Scientist: The target is an ACT domain-containing protein from Candidatus Bipolaricaulota.

Target sequence: MKEFSFILGNNPGALAEISEALGAEHVNLEAVAGVTVLDEGVIAIVTDNPDKTRKVLRAKEVEFEEREALVMAMPHQPGQLASILGRLADEGINVLSCYCTVEKNQIVFTVDKVDRAKAIFRIP

Starting minibinder: GSLRFRFKSFEVDDKGRAIARFEYDDKDYELIIEPDQDYAIAPLENGLLAVSRKSGSFIFYRFPS

Structure prediction before any mutation:
């Protein structure tokens, strides 16, 4: 899956417009994460169709970064997230983003060494 | 471009302040999120770090080169 991250600089409702445009293209929004402080915001999204997502973002003139997103089941047991992050740190893998999916049953993370992280967690 | 960002730790103290620790360009930083803030953004030379106080979720956004 792909994470798309971008800045919302000065337009309330810009995320809603992006979400609506993705829905019109039948693209599922698997995760949304982000914060807004003063007129700035950093948003990350994960979708099921990267090609259409790029088209939507480009059509709205949104500048974005794209990373491969690793998505894993997140059971409701304490400490499992810390164990996952600890394994990545032990392997010298930097975590660049970390958040849960809309349904909150999975964790999304992006890393600097994608193939290494996939091997550790057996993600195809 | 190689990434210079490394997230190190996230904790909440006994007063409800969150402290996110990270490294950027071989320097250590702390981003403090006060109890009345839901999140904070740290501007960096080539990017932004956004952190949620409630969950410790974070995003490093790198400016396009």
């Amino acid at each position: 899956m792909k994470e798309f991250s971008f800045i919302l600089g000065n337009n309330p409702g810009a995320l809603a417009e992006i979400s609506e445009a993705l829905g019109a293209e039948h693209v599922n929004l698997e995760a949304v994460a982000g914060v807004t402080v003063l007129d700035e915001g950093v948003i990350a999204i994960v979708t099921d169709n990267p090609d259409k997502t790029r088209k939507v973002l480009r059509a709205k003139e949104v500048e974005f970064e794209e990373r491969e997103a690793l998505v894993m089941a997140m059971p409701h047991q304490p400490g499992q997230l810390a164990s996952i992050l600890g394994r990545l740190a032990d392997e010298g893998i930097n975590v660049l983003s970390c958040y849960c999916t809309v349904e909150k049953n999975q964790i999304v993370f992006t890393v600097d060494k994608v193939d290494r992280a996939k091997a550790i967690f057996r993600i195809p | 471009g190689s990434l210079r960002f490394r997230f190190k730790s996230f904790e909440v103290d006994d007063k409800g302040r969150a402290i996110a620790r990270f490294e950027y360009d071989d320097k250590d930083y702390e981003l403090i999120i006060e109890p009345d803030q839901d999140y904070a953004i740290a501007p960096l030379e080539n990017g932004l770090l956004a952190v949620s106080r409630k969950s410790g979720s974070f995003i490093f956004y790198r400016f396009p080169s």

Colleague: All the structures and binding outcomes here are computed predictions, not measurements.

Scientist: Should I expect the binder edit L3Y to leave binding intact, or change it?

Colleague: Predicted binding stays about the same. The binder has no reliable placement on the target with either leucine or tyrosine in this loop, so the starting design remains the running best.

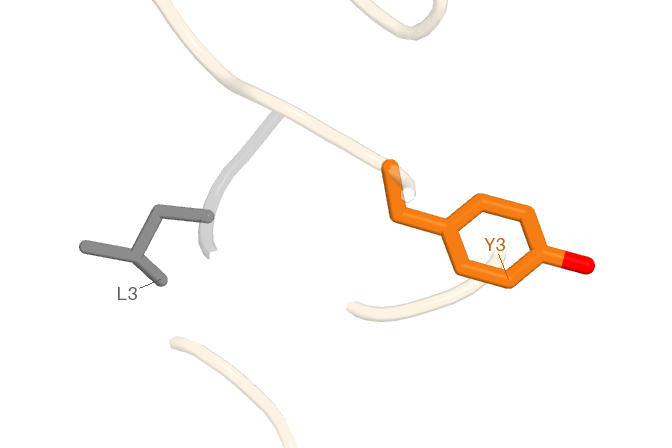
L3Y, with the old binder overlaid on the new pose; close-ups show old side chains in gray, new ones in orange and target residues in blue, though none is near enough here. Dashes in these pictures mark polar contacts in a single prediction; the text goes by what most predictions agree on, which may be fewer bonds.

Scientist: Would P43R/L48I disrupt binding to the target?

Colleague: No, it greatly enhances predicted binding. The binder now takes a defined position, where its R43, on strand 4, forms a salt bridge with target E40, and its I48, on strand 5, rests against target I7 and V42. A charge pair beside a hydrophobic contact plausibly anchors it, though neither edit can be credited alone. Both carry forward.

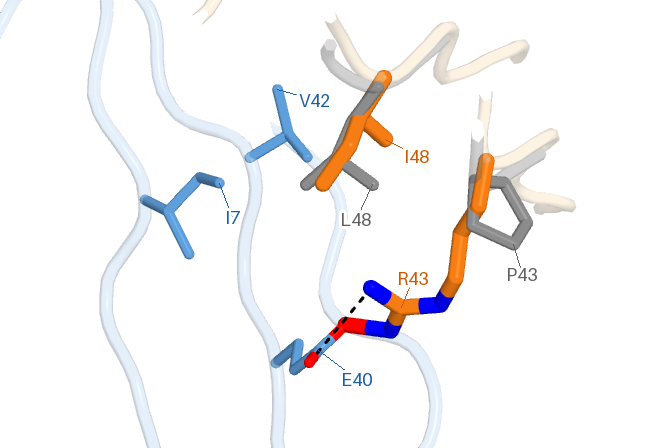
P43R/L48I with target I7, E40 and V42.

Scientist: Where does S55T stand relative to the running best?

Colleague: About level in the predictions. Neither serine nor threonine in this binder loop makes a lasting contact with the target, so the extra methyl group seems to have little to do. S55 stays.

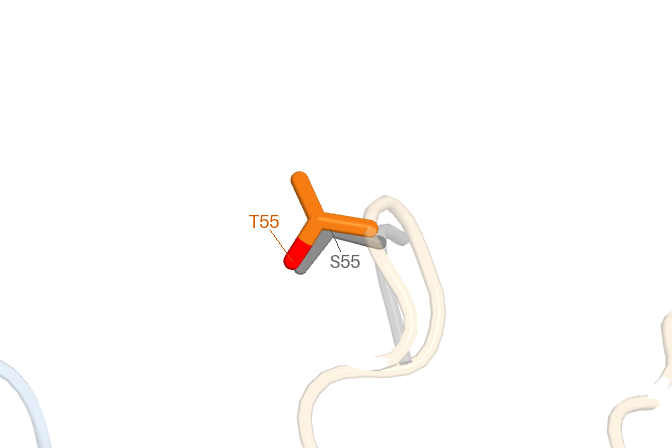
S55T, with no target residue near enough to draw.

Scientist: Should I expect R43K/R62Y to change binding?

Colleague: Yes, the prediction is much worse. Binder R43 paired with target E40, while binder R62, on strand 6, made a salt bridge and a backbone hydrogen bond with target E65. The variant has no dependable placement. The shorter lysine may pair less well, and tyrosine has no positive charge, but either edit could be responsible.

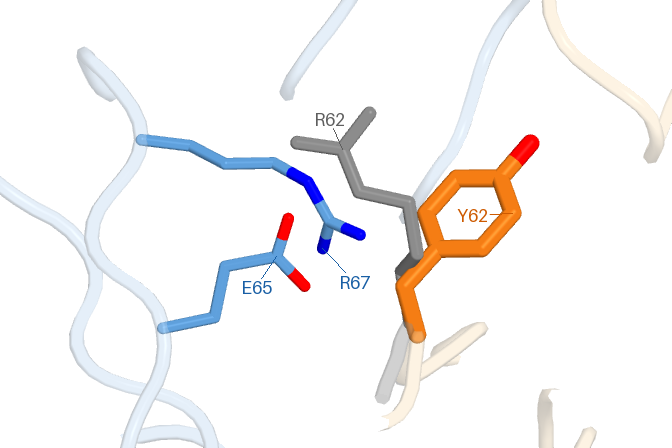
R62Y with target E65 and R67.

Scientist: Would Y39N disrupt binding?

Colleague: No, modelled binding improves, and this becomes the running best. On binder strand 4, Y39 lay against target V35. N39 keeps that contact, touches target T36 and hydrogen-bonds to its backbone, suggesting that a small amide suits this exposed stretch of strand.

Elsewhere, binder Y61 gains contact with target V42. Binder I59 and F60 lose their packing against target A44 and L96, respectively, and binder R62 loses its backbone hydrogen bond to target E65.

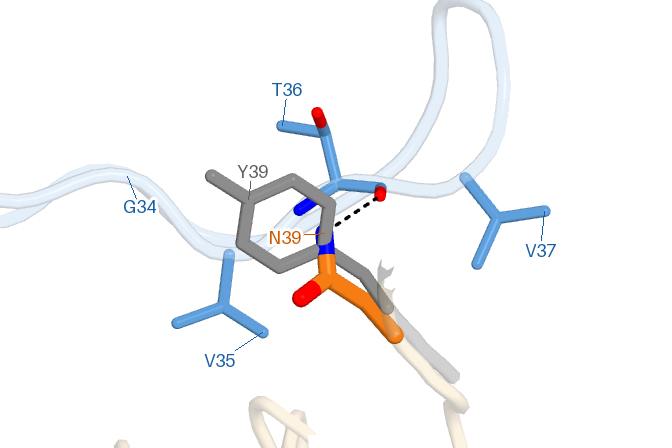
Y39N with target G34, V35, T36 and V37.

Scientist: How does I41V compare with the running best?

Colleague: Far behind in predicted binding. Binder I41, on strand 4, leaned on target V37, and with valine the binder's position becomes uncertain. Valine is just one carbon smaller, so this hydrophobic contact may need isoleucine's full reach.

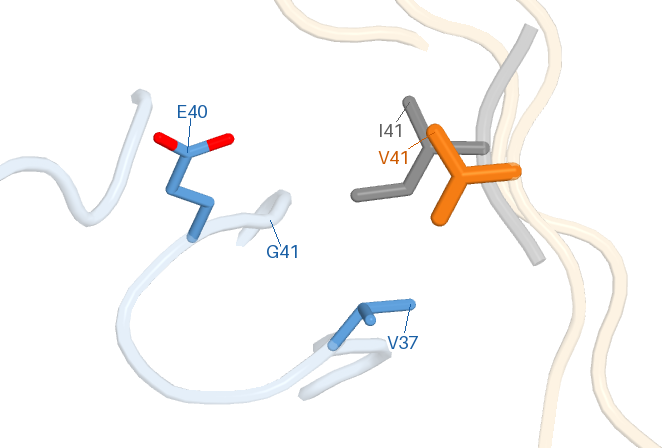
I41V overlaid on the earlier pose, with target V37, E40 and G41.

Scientist: Would F7K/I41E leave binding intact, or change it?

Colleague: It is predicted to change it, much for the worse. Binder F7, on strand 1, only grazed target N94 and V95, while binder I41 met target V37. No clear complex emerges now. Glutamate probably fits poorly beside the target's hydrophobic V37 and acidic E40, though the lysine may contribute too.

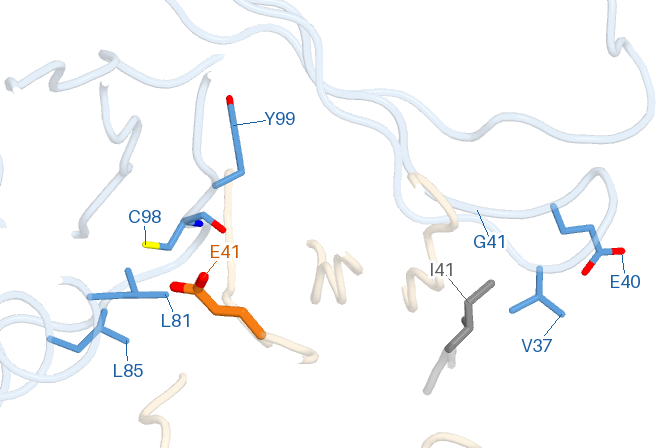
I41E overlaid on the earlier pose, with target residues including V37, E40 and G41.

Scientist: Would F5L/I48L/I59L disrupt binding?

Colleague: Yes, severely in the model, which loses any settled arrangement. Binder F5, on strand 1, made a backbone hydrogen bond to target N94. Binder I48 touched target I7 and V42, and binder I59, on strand 6, touched target V42, S97 and Y99. All these positions stay hydrophobic, so shape probably matters at one or more of them.

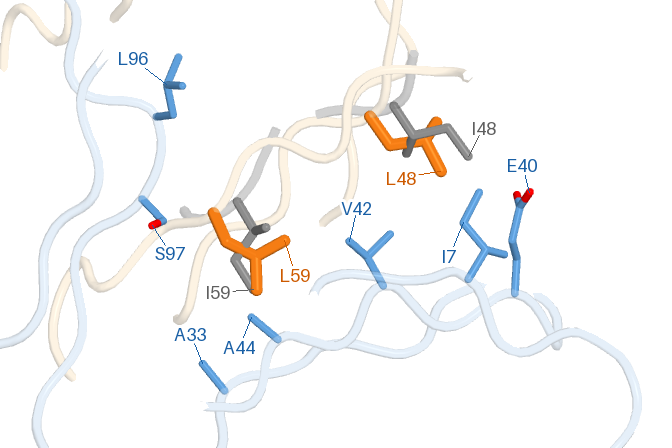
I48L and I59L with target residues including I7, V42 and S97.

Scientist: Where does S55V/Y61H stand against the running best?

Colleague: Far behind, with no trustworthy predicted complex. Binder S55 merely brushed target L81, but binder Y61, on strand 6, spread across target S5, F6, I7, V42, F64 and E65. The smaller, more polar histidine may cover that patch poorly, although the valine's effect can't be separated out.

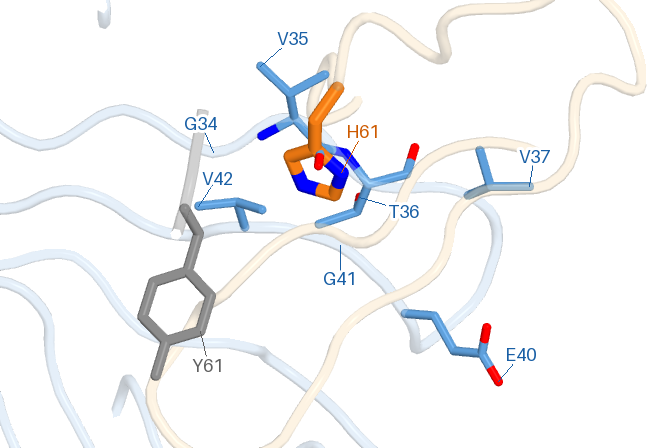
Y61H overlaid on the earlier pose, with target residues including V35, V37 and V42.

Scientist: Should I expect I41V/V51I to preserve binding, or alter it?

Colleague: Expect it to be much worse, with the placement uncertain. Binder V51, on strand 5, had only a glancing contact with target V35. Shortening binder I41 beside target V37 was already damaging alone, and adding a carbon at position 51 doesn't compensate.

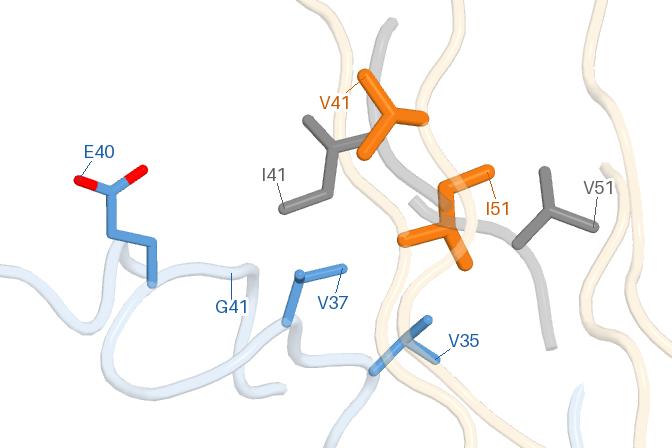
I41V/V51I overlaid on the earlier pose, with target V35, V37, E40 and G41.

Scientist: Would L3Y disrupt binding in the current running best?

Colleague: Yes, predicted binding falls sharply. Binder L3 sat against target L96, and with tyrosine the binder no longer docks convincingly. The larger ring may be hard to accommodate in this setting. The starting design, where this edit made little difference, had no defined interface to lose.

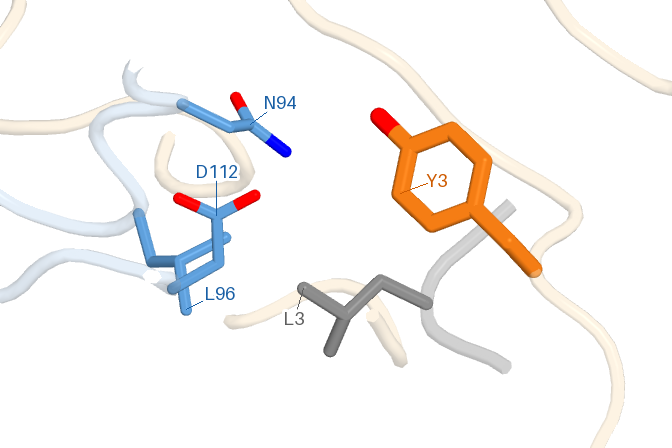
L3Y overlaid on the earlier pose, with target N94, L96 and D112.

Scientist: Where does I48F/F60Q stand relative to the running best?

Colleague: Far behind, and the model can't place it reliably. Binder I48 fitted against target I7 and V42, where phenylalanine may be too bulky. Binder F60, on strand 6, made backbone hydrogen bonds with target R67 and L96. Glutamine could in principle keep those, so they don't explain the loss.

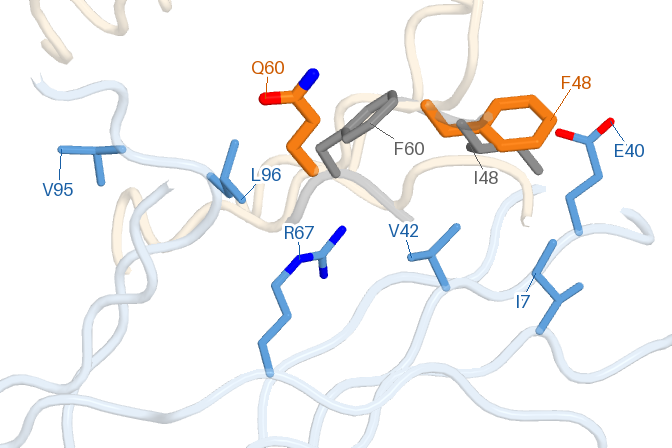
I48F/F60Q with target residues including I7, V42, R67 and L96.

Scientist: Should I expect V51W/F58Y/Y61I to change binding?

Colleague: Yes, it is computed to be much worse, with no clear docking position. Binder F58, on strand 6, lay along target V95, L96, S97 and C98, pairing backbones with C98. Tyrosine adds a hydroxyl there, tryptophan adds bulk near target V35, and isoleucine removes binder Y61's broad ring. Any of these could be the cause.

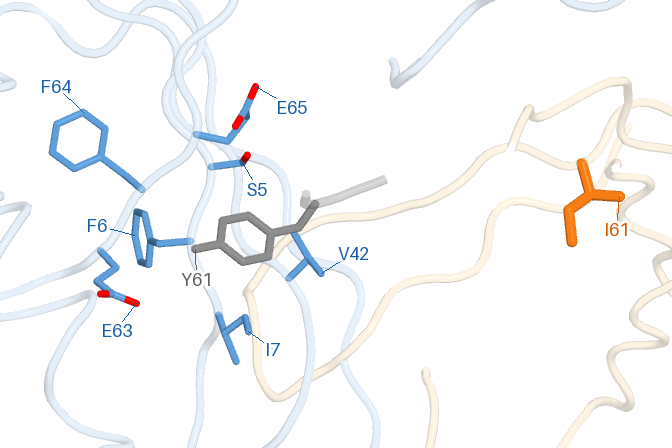
Y61I overlaid on the earlier pose, with target residues including F6, I7, V42 and F64.

Scientist: Would A50K/S57A/Y61M disrupt binding?

Colleague: Yes, heavily, and the predicted complex becomes uncertain. Binder A50, on strand 5, nestled against target V35 and V42, and binder S57, on strand 6, touched target Y99. A long, charged lysine probably suits those valines poorly, and methionine may not replace binder Y61's ring, but no edit is isolated.

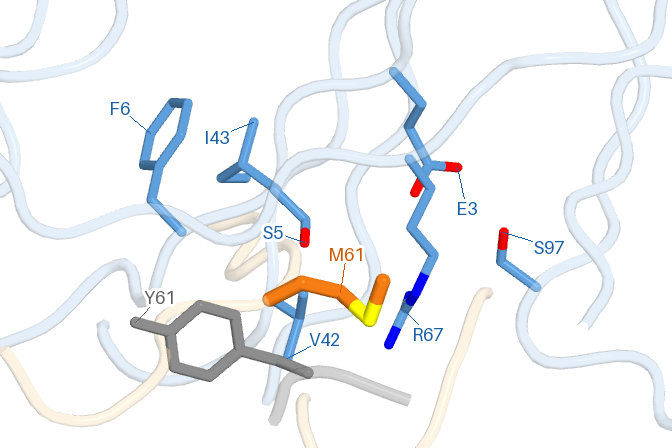
Y61M overlaid on the earlier pose, with target residues including S5, F6 and V42.

Scientist: How does L3I/S57R/F58Y compare with the running best?

Colleague: Far behind in the predictions, without a dependable placement. Binder L3, S57 and F58 all met the target stretch from V95 to Y99. Altered branching, a bulky arginine or an added hydroxyl could each disturb that fit. Both designs containing F58Y fare badly, but both carry other edits.

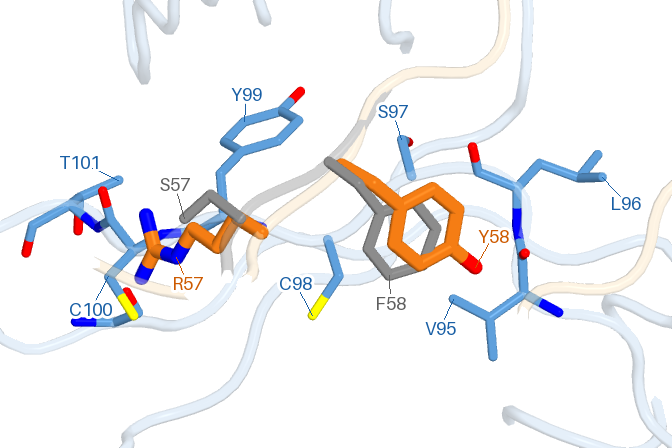
S57R and F58Y overlaid on the earlier pose, with target residues including L96, C98 and Y99.

Scientist: Should I expect L3Y/S57A/R62Q to leave binding intact, or change it?

Colleague: It is predicted to change it for the better, and all three edits carry forward. Binder Y3 keeps the contact with target L96, reaches target D112 and hydrogen-bonds to target E65. Binder A57 still touches target Y99. Binder Q62 trades arginine's packing and salt bridge with target E65 for a backbone hydrogen bond, and binder F7 gains a backbone hydrogen bond to target N94.

L3Y alone was very harmful in the same running best, so its effect depends on the accompanying edits. Perhaps removing the arginine frees target E65 for the tyrosine's hydroxyl.

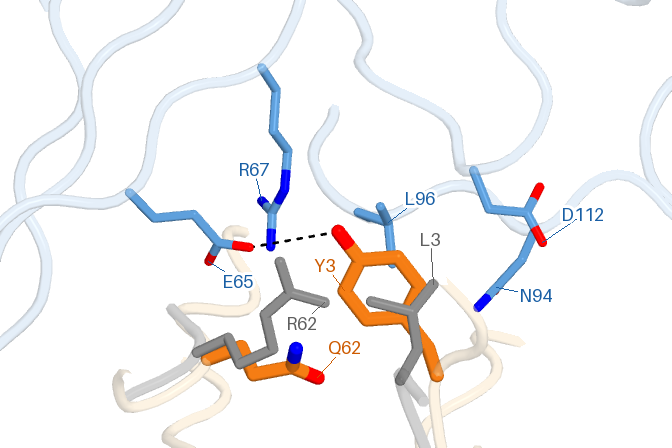
L3Y and R62Q with target E65, R67, N94, L96 and D112.

Scientist: Would N39L/F60A disrupt binding?

Colleague: Yes, modelled binding is far worse, and the binder's position is unresolved. Leucine's side chain cannot make binder N39's hydrogen bond to the backbone of target T36. Binder F60 rested on target L96 as well as making backbone hydrogen bonds, and alanine removes its ring. Either loss could account for the result.

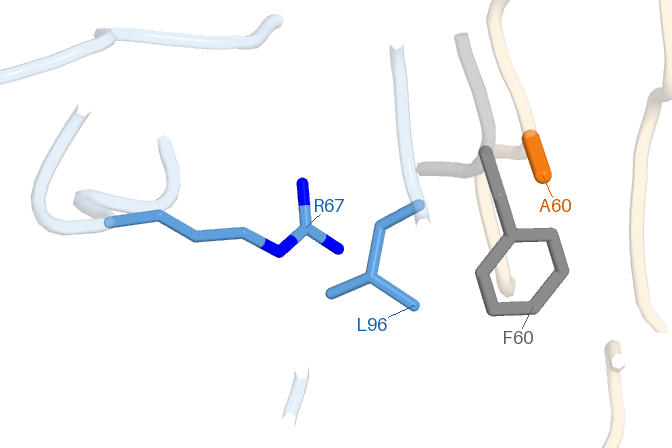
F60A with target R67 and L96.

Scientist: Which design is best overall?

Colleague: The one carrying L3Y/Y39N/P43R/L48I/S57A/R62Q. It is predicted to bind far better than the start, with a confidently modelled interface.

Final sequence: GSYRFRFKSFEVDDKGRAIARFEYDDKDYELIIEPDQDNAIARLENGILAVSRKSGAFIFYQFPS

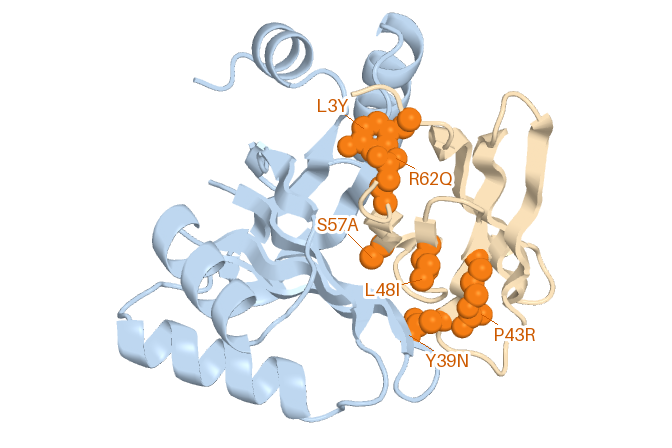
The whole final complex, with the target in pale blue, the binder in pale orange and side chains that differ from the start as orange spheres.

Scientist: What does this target want from a binder?

Colleague: The predictions favor a binder strand that pairs backbones with target L96 and C98 and carries large, mostly hydrophobic side chains: F58, I59, F60 and Y61, the last covering the patch around target I7 and V42. Beside it, they favor binder I41, I48 and a small A50 against the target's V35, V37, V42 and I7.

Around that core, they favor polar partners: binder R43 for target E40, binder N39 for the backbone of target T36, and binder Y3 for target E65, provided it comes in a suitable setting, here alongside binder A57 and Q62.

They argue against shortening binder I41 or introducing Y3 alone. Less certainly, because those edits came in combinations, they also disfavor putting charges at binder positions 41 and 50, reshaping binder I48, or replacing the rings of binder F60 and Y61.